Engineer: The target is a DUF2255 domain-containing protein, possibly just one domain of it, and the binder is a nanobody.

Target sequence: MTVQELETLVQSKKVHQIRCGDHRFIDITIVATEGRFFVRQYKFRKRSWYDAFLVNPEGAMKIGDLEVEIKGVVPDDIDQVNPKVNKAYRKLLGLIYPAMRLTYDTKKHEASTLELVPTL

Starting nanobody: QVQLQESGGGLVQAGGSLRLSCAASGRTDGILLMGWFRQAPGKEREFVAAISWRGGKSYDADSVKGRFAISRDNAKNTVYLQMNSLKPEDTAVYYCAAHDDDDDDSDGFDSFYWGQGTQVTVSS

Computed backbone of the complex, before any changes:
Amino acid sequence: MTVQELETLVQSKKVHQIRCGDHRFIDITIVATEGRFFVRQYKFRKRSWYDAFLVNPEGAMKIGDLEVEIKGVVPDDIDQVNPKVNKAYRKLLGLIYPAMRLTYDTKKHEASTLELVPTL
Amino acid sequence: QVQLQESGGGLVQAGGSLRLSCAASGRTDGILLMGWFRQAPGKEREFVAAISWRGGKSYDADSVKGRFAISRDNAKNTVYLQMNSLKPEDTAVYYCAAHDDDDDDSDGFDSFYWGQGTQVTVSS
């Protein structure tokens, strides 16, 4: 499978799943841009999936029946990539995205960008 | 559980006005956002407008901006959609939607409670 094929699959639905380590899969919106994959928090709880990936970057994402091994890492270029991630969320979700940003801390949301690096 | 009940739909001539209401009941103390979506025959459900429950900030789709206004009455757990300058293209089933403050660790952007819908028909 190519990265472009995976990008197309990720972009086909608003919600997929991820798992950190051997924890359970959770529902999450995954966005793709320029062959890279990203997730963000909008629920800011302790002991979140975000915090779990900071401790153990190994995990998986589940796209329909397809399970892909990933590493979840904070991107080194987060300030440069965040505008592109914003656009990817907007493209995938349409006006749901700006509407829901009325309910959470936008700065924390953008600071929570995590890259999912697939092992293909 | 949040239950949503729409009212105020009907038949109106182009250029006319309608006001939709949506009353929330059940576990309403966690509501963060309420809004309206619509679905015309043969089309996908599309976003119309939303309002935050705290602060009263709103966001409107460009296709309705300046014609529709969303508002809320927190004491009645009710959101309103004032629809002015109606066009035949506004004909659709209008659905109320709510997003609440759930406690799970998911971060999916497709978690809404839905009403049953109210028909709006705009004749030319």

What is the site like?

Analyst: A largely nonpolar helical patch, including the target's Leu95, Ile96, Met100 and Leu102, lies beside a strand bearing Asp27 and a loop bearing Tyr42, Lys43 and Arg45. The nanobody's framework, CDR1 and CDR2 rest on the helical patch, while its aspartate-rich CDR3 reaches the strand and loop. Numbering runs sequentially along each chain, without an antibody scheme. The structures are models, so every effect on binding is computed rather than measured.

Engineer: Each trial alters the baseline, the best nanobody so far. What do L33Y, S106G, G108R and F109R do together?

Analyst: Predicted affinity is much lower, with no reliable pose. The binder's Phe109 normally sits among target residues including Tyr42, Leu93, Tyr97 and Met100. Arginine there could bury a charge, while glycine removes Ser106's side-chain hydrogen bond to the target's Lys43. No swap is isolated.

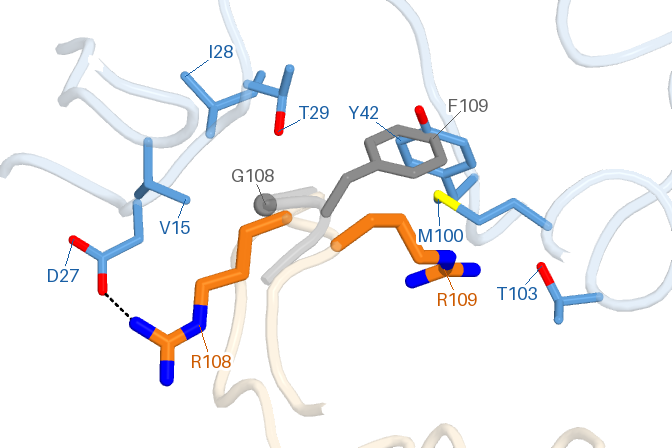
F109R and G108R near the target's Asp27, Tyr42 and Met100, with old side chains gray, new ones orange and target residues blue. Here and below, any dashes link polar atoms that lie close in one sampled model; the description keeps to bonds found in a majority of the models.

Engineer: What about D104S, D107S, G108D and F109Y, all in CDR3?

Analyst: Computed binding goes down sharply, and placement is uncertain. In the baseline, Asp104 forms a salt bridge with the target's Lys43, and Asp107 hydrogen-bonds to its Trp49 and the backbone of Tyr42 and Lys43. Serines may be too short to preserve these links.

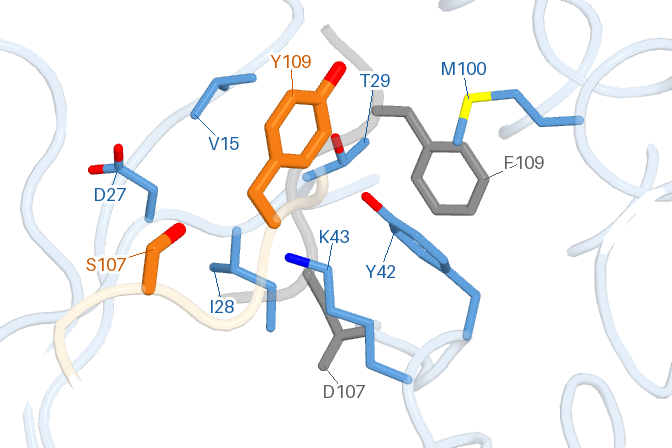
F109Y and D107S laid onto the baseline pose, near the target's Thr29, Tyr42 and Lys43.

Engineer: And L32P, K57S, D102L and F112Y, spread across the CDRs?

Analyst: That is a far poorer predicted binder, lacking a dependable pose. Leucine cannot keep Asp102's salt bridge to the target's Lys43, and tyrosine brings a hydroxyl to where Phe112 meets the target's nonpolar Ile96 and Met100. Either could contribute, as could proline constraining CDR1.

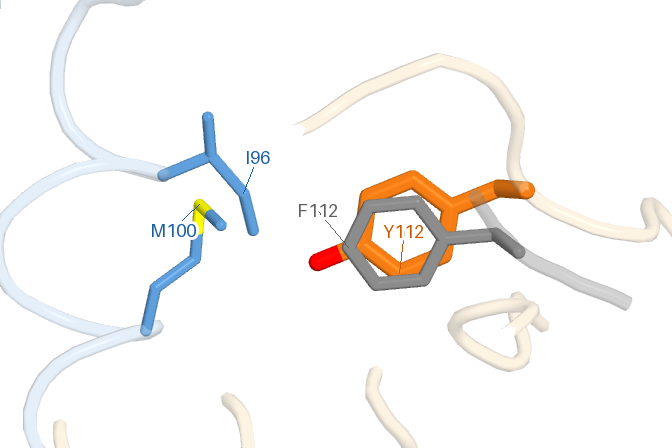
F112Y beside the target's Ile96 and Met100.

Engineer: What does D100V do alone?

Analyst: It is predicted to impair binding. This CDR3 aspartate has no stable target contact, so contacts don't explain why the pose becomes uncertain. An effect on loop shape is possible.

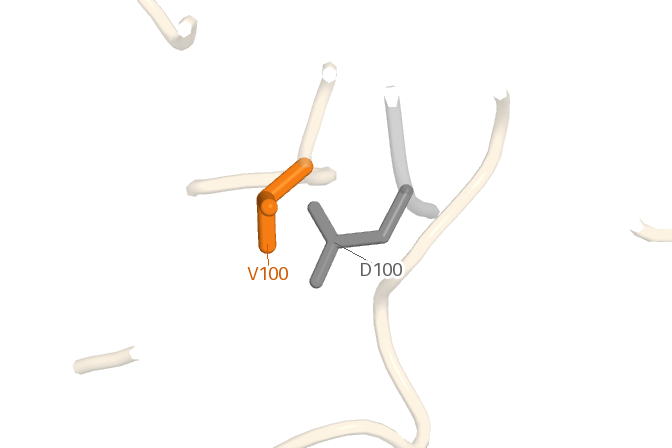
D100V, with no target residue close enough to draw.

Engineer: How about D107P?

Analyst: Predicted affinity is lower, and the pose is unresolved. Asp107 pairs its backbone with the target's Asp27 and Thr29, besides bonding through its side chain. Proline has neither a backbone NH nor a polar side chain, which probably disrupts that network.

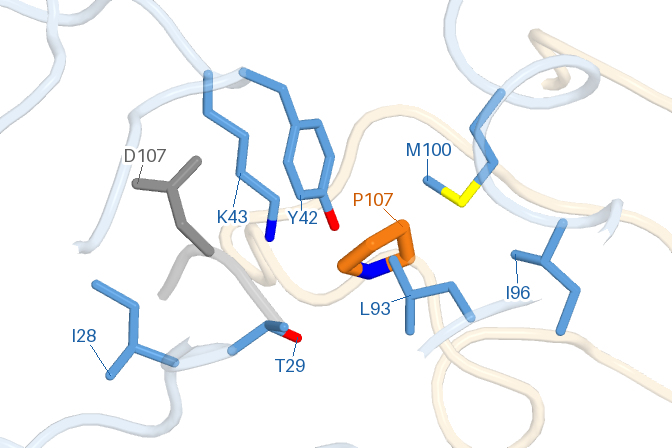
D107P laid onto the baseline pose, near the target's Ile28, Thr29 and Tyr42.

Engineer: Suppose we combine D102W, D103P, D105R and D107N.

Analyst: The variant is expected to be a much weaker binder and has no convincing pose. It strips acidic groups from CDR3, including the partners of the target's Lys43 and Arg24, at binder positions 102 and 105. Poorer charge matching is a plausible cause.

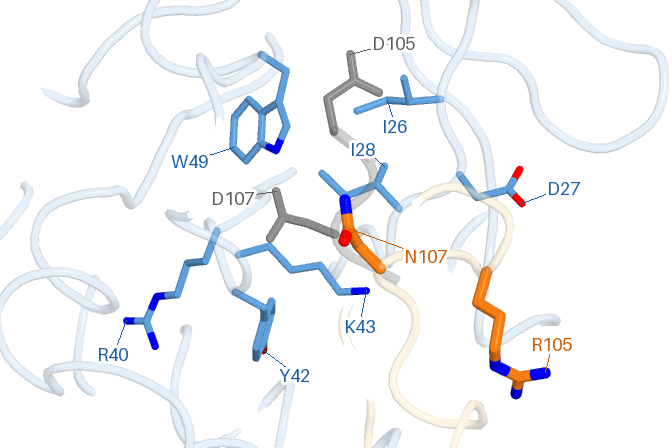
D107N and D105R near the target's Asp27, Lys43 and Trp49.

Engineer: What happens with G108D by itself?

Analyst: Computed binding goes up, and this becomes the baseline. Asp108 keeps glycine's backbone hydrogen bond to the target's Tyr42 and adds contact with Val15, Asp27 and Ile28. The binder's Asp105 trades its Arg24 salt bridge for contact with Ser48 and a bond to Trp49's backbone. These gains apparently outweigh placing a like charge near Asp27.

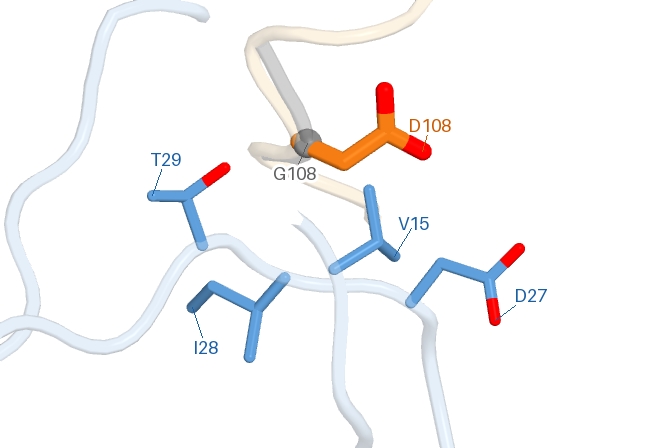
G108D beside the target's Val15, Asp27 and Ile28.

Engineer: From there, what about D103W, D105V, D107L and D108I?

Analyst: They are predicted to impair binding severely, leaving no trustworthy pose. Nonpolar side chains cannot reproduce Asp103's salt bridge to the target's Arg45 or the side-chain hydrogen bonds of Asp105 and Asp107 around Trp49. That likely leaves target polar groups without partners.

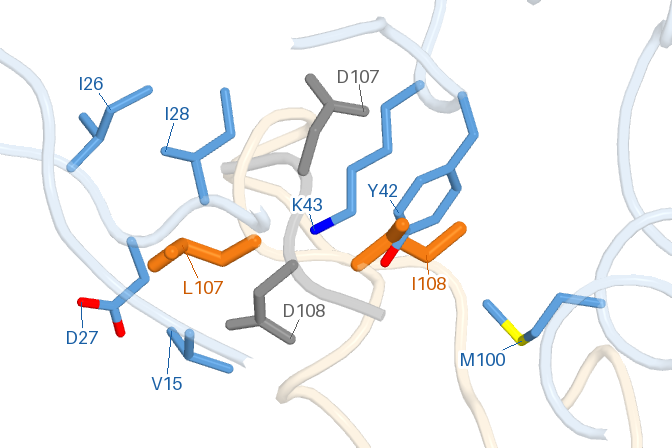
D107L and D108I laid onto the baseline pose, near the target's Asp27, Tyr42 and Lys43.

Engineer: And K57S, D103E, S106P and D108P?

Analyst: Predicted affinity is far lower, with no settled placement. The binder's Ser106 and Asp108 use their backbones to bond with the target's Lys43 and Tyr42. Prolines may distort this stretch, though the trial cannot separate them from the other swaps.

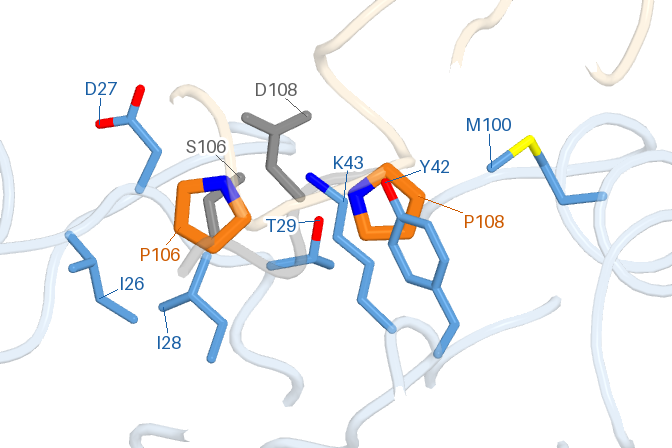
D108P and S106P laid onto the baseline pose, near the target's Asp27, Tyr42 and Lys43.

Engineer: What does F109H do?

Analyst: Computed binding is about unchanged, so the baseline stays. Histidine retains the backbone bond to the target's Thr29 and contact with Tyr42, Leu93, Tyr97 and Met100. It loses some packing, including against Tyr89, but hydrogen-bonds to Tyr104, which may compensate.

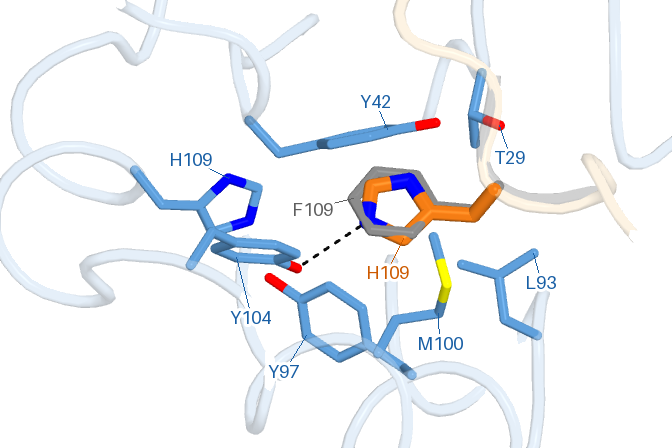
F109H among the target's Tyr42, Tyr97, Met100 and Tyr104.

Engineer: What about M34V in CDR1, with S52A, R54S and S58T in CDR2?

Analyst: This is expected to be a stronger binder, and all four swaps carry forward. Positions 34 and 54 make no lasting target contact, while 52 and 58 only graze the target's Leu102, before and after. The contacts don't explain the gain.

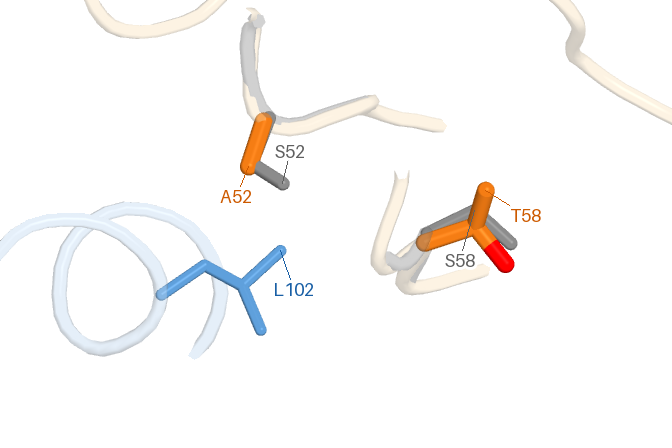
S52A and S58T near the target's Leu102.

Engineer: How do T58I, D104E, D105K and D108Y fare?

Analyst: Computed binding goes down steeply. Tyr108 preserves the aspartate's contacts, but Glu104 loses the salt bridge to the target's Lys43, and Lys105 loses the bond to Trp49's backbone. The binder's Asp102 also lets go of Lys43, and Asp107 loses its backbone pairing with Thr29. Erosion of this polar network is the likely cost.

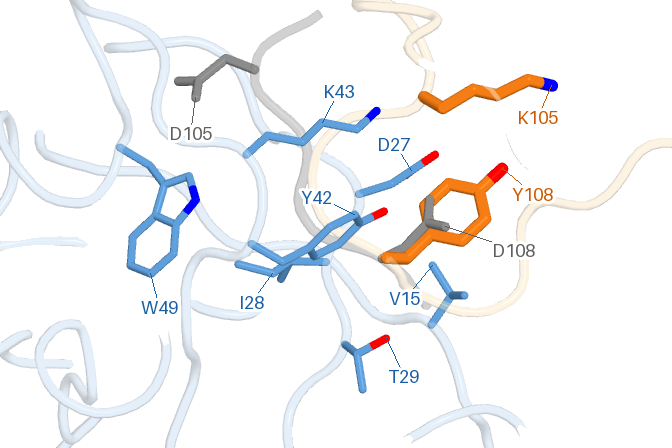
D108Y and D105K near the target's Asp27, Lys43 and Trp49.

Engineer: What about K57S on its own?

Analyst: Predicted affinity is essentially level, and the swap is not kept. Serine in this CDR2 position rests against the target's Leu102, which lysine only brushes. That suggests other swaps drove the losses in the earlier combinations containing K57S.

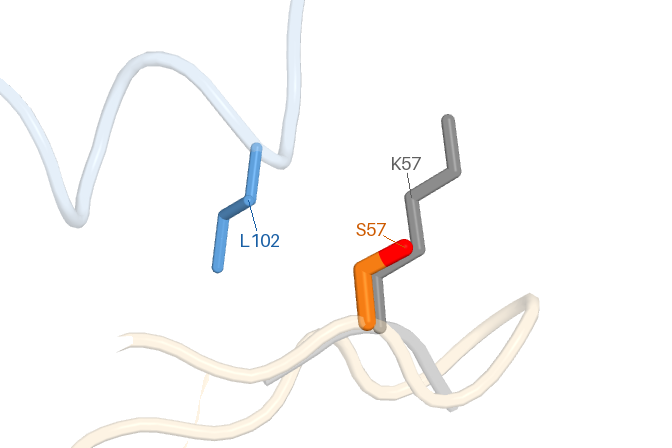
K57S beside the target's Leu102.

Engineer: And Y59L, D101N, D105L and D108P?

Analyst: The result is a much poorer predicted binder whose pose is unclear. The CDR2 ring of Tyr59 normally covers the target's Leu95, Pro98 and Ala99, and leucine may cover less. Removing CDR3 charges and adding proline could compound that.

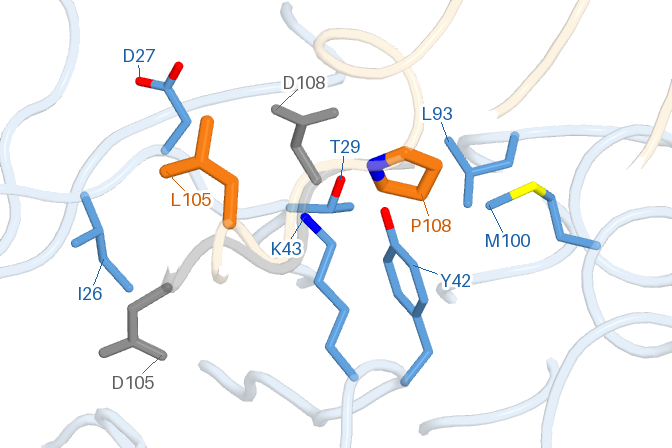
D108P and D105L laid onto the baseline pose, near the target's Asp27, Tyr42 and Lys43.

Engineer: What follows from L33F, T58S, Y59F and D107T?

Analyst: They are predicted to impair binding greatly, and no credible pose emerges. Phenylalanine might crowd the spot where Leu33 meets the target's Ala99, Met100, Leu102 and Thr103. Threonine may also fail to sustain Asp107's hydrogen bonds, but neither explanation is tested separately.

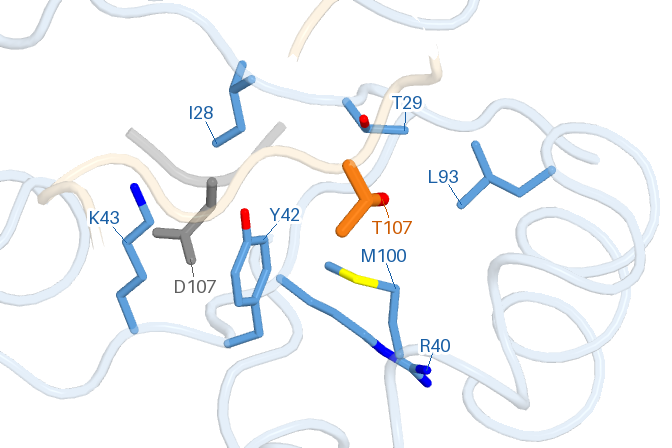
D107T laid onto the baseline pose, near the target's Thr29, Tyr42 and Lys43.

Engineer: What about H99D, D107S, F109H and D110I?

Analyst: Predicted affinity is much higher, making this the baseline. The pose shifts. Where His99 lay against the target's Tyr42 and Met100, Asp99 hydrogen-bonds to Tyr42 and forms a salt bridge with Lys43, which the binder's Asp102 and Asp104 release. Position 110 moves from the target's Lys14 to Tyr42, Ile96 and Met100, a nonpolar surface suited to isoleucine.

The binder's His109 now meets Val15, Asp27 and Ile28, while Ser107 makes a backbone bond to Arg45 and Asp108 inherits much of Asp107's network. This stretch seems to slip by one residue, which may explain why losing Asp107 is tolerated here. The credit belongs to the combination, since F109H alone was neutral earlier.

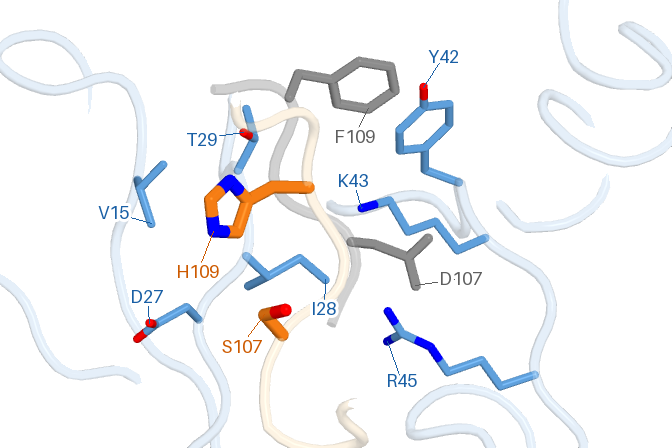
F109H and D107S near the target's Val15, Asp27, Ile28 and Arg45.

Engineer: What does D99P do to that?

Analyst: Computed binding goes down heavily. Proline touches the target's Met100 but loses the Tyr42 hydrogen bond and Lys43 salt bridge, and CDR1 sheds contacts with Lys43, Leu102 and Thr103. Some contacts appear elsewhere, yet this pose seems to depend on the aspartate, or on a backbone shape proline disallows.

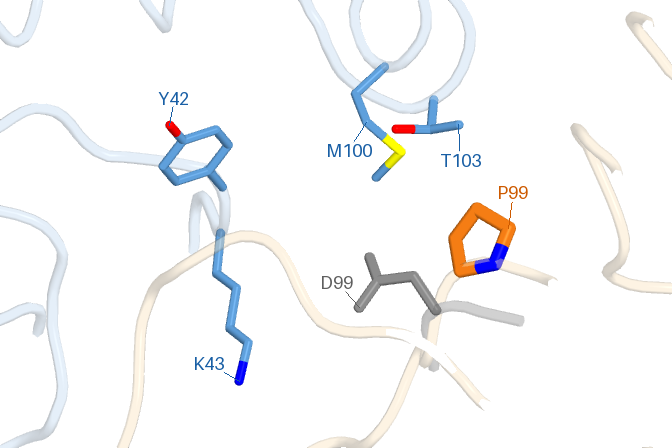
D99P near the target's Tyr42, Lys43 and Met100.

Engineer: And L33Y, Y59R, D101E and D104N?

Analyst: That is expected to be a far weaker binder, with no firm pose. Arginine puts a charge where Tyr59 covers the target's nonpolar helical patch, and tyrosine adds bulk at Leu33. Lengthening Asp101 might also disturb its salt bridge to the target's Arg45. The individual costs are unknown.

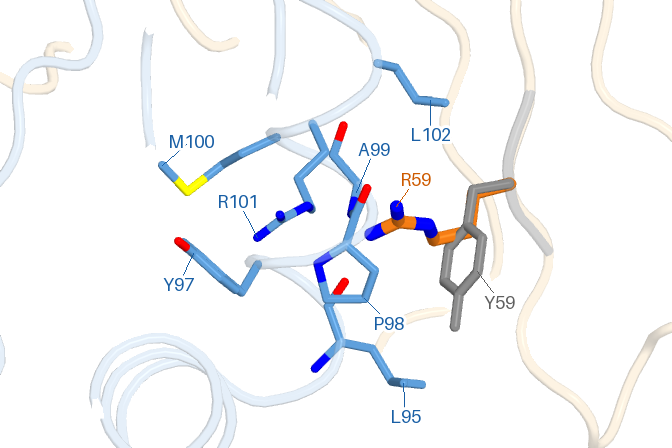
Y59R laid onto the baseline pose, near the target's Leu95, Pro98, Ala99 and Leu102.

Engineer: Which design comes out best overall?

Analyst: The one carrying M34V, S52A, R54S, S58T, H99D, D107S, G108D, F109H and D110I. It is a far better predicted binder than the start, with a confidently modeled interface.

Its sequence: QVQLQESGGGLVQAGGSLRLSCAASGRTDGILLVGWFRQAPGKEREFVAAIAWSGGKTYDADSVKGRFAISRDNAKNTVYLQMNSLKPEDTAVYYCAADDDDDDDSSDHISFYWGQGTQVTVSS

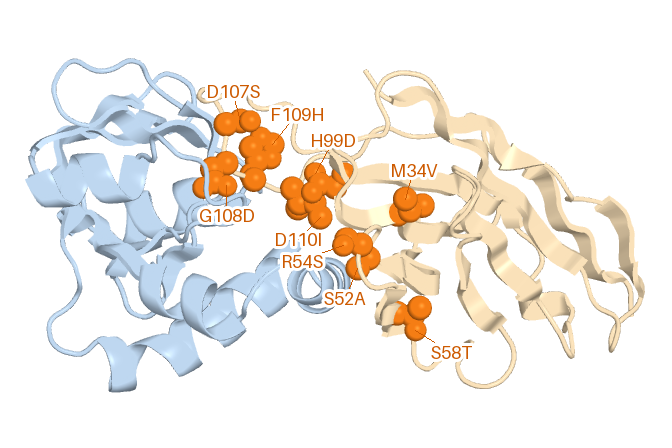
The whole final complex, with the target pale blue, the binder pale orange and side chains that differ from the start as orange spheres.

Engineer: So what does this target want from a binder?

Analyst: The predictions favor nonpolar and aromatic side chains over its helical patch, supplied by the binder's Leu32, Leu33, Phe37, Phe47, Ala52, Tyr59, Ile110 and Phe112. Its basic loop favors acids, with the binder's Asp99 facing Lys43, and Asp101 and Asp102 facing Arg45. Between these regions, the binder's Ser106 and Asp108 pair their backbones with the target's Asp27, Asp108 also bonds to Trp49 and the loop backbone, and His109 covers Val15 and Ile28.

The predictions disfavor proline in CDR3's hydrogen-bonding positions and wholesale replacement of its aspartates. Larger rings at position 33 and replacements for Tyr59 also look risky, though they appear only in combinations. Charge and hydrogen-bonding groups seem to count where the loop can present them to a partner, so each swap should be judged with its neighbors.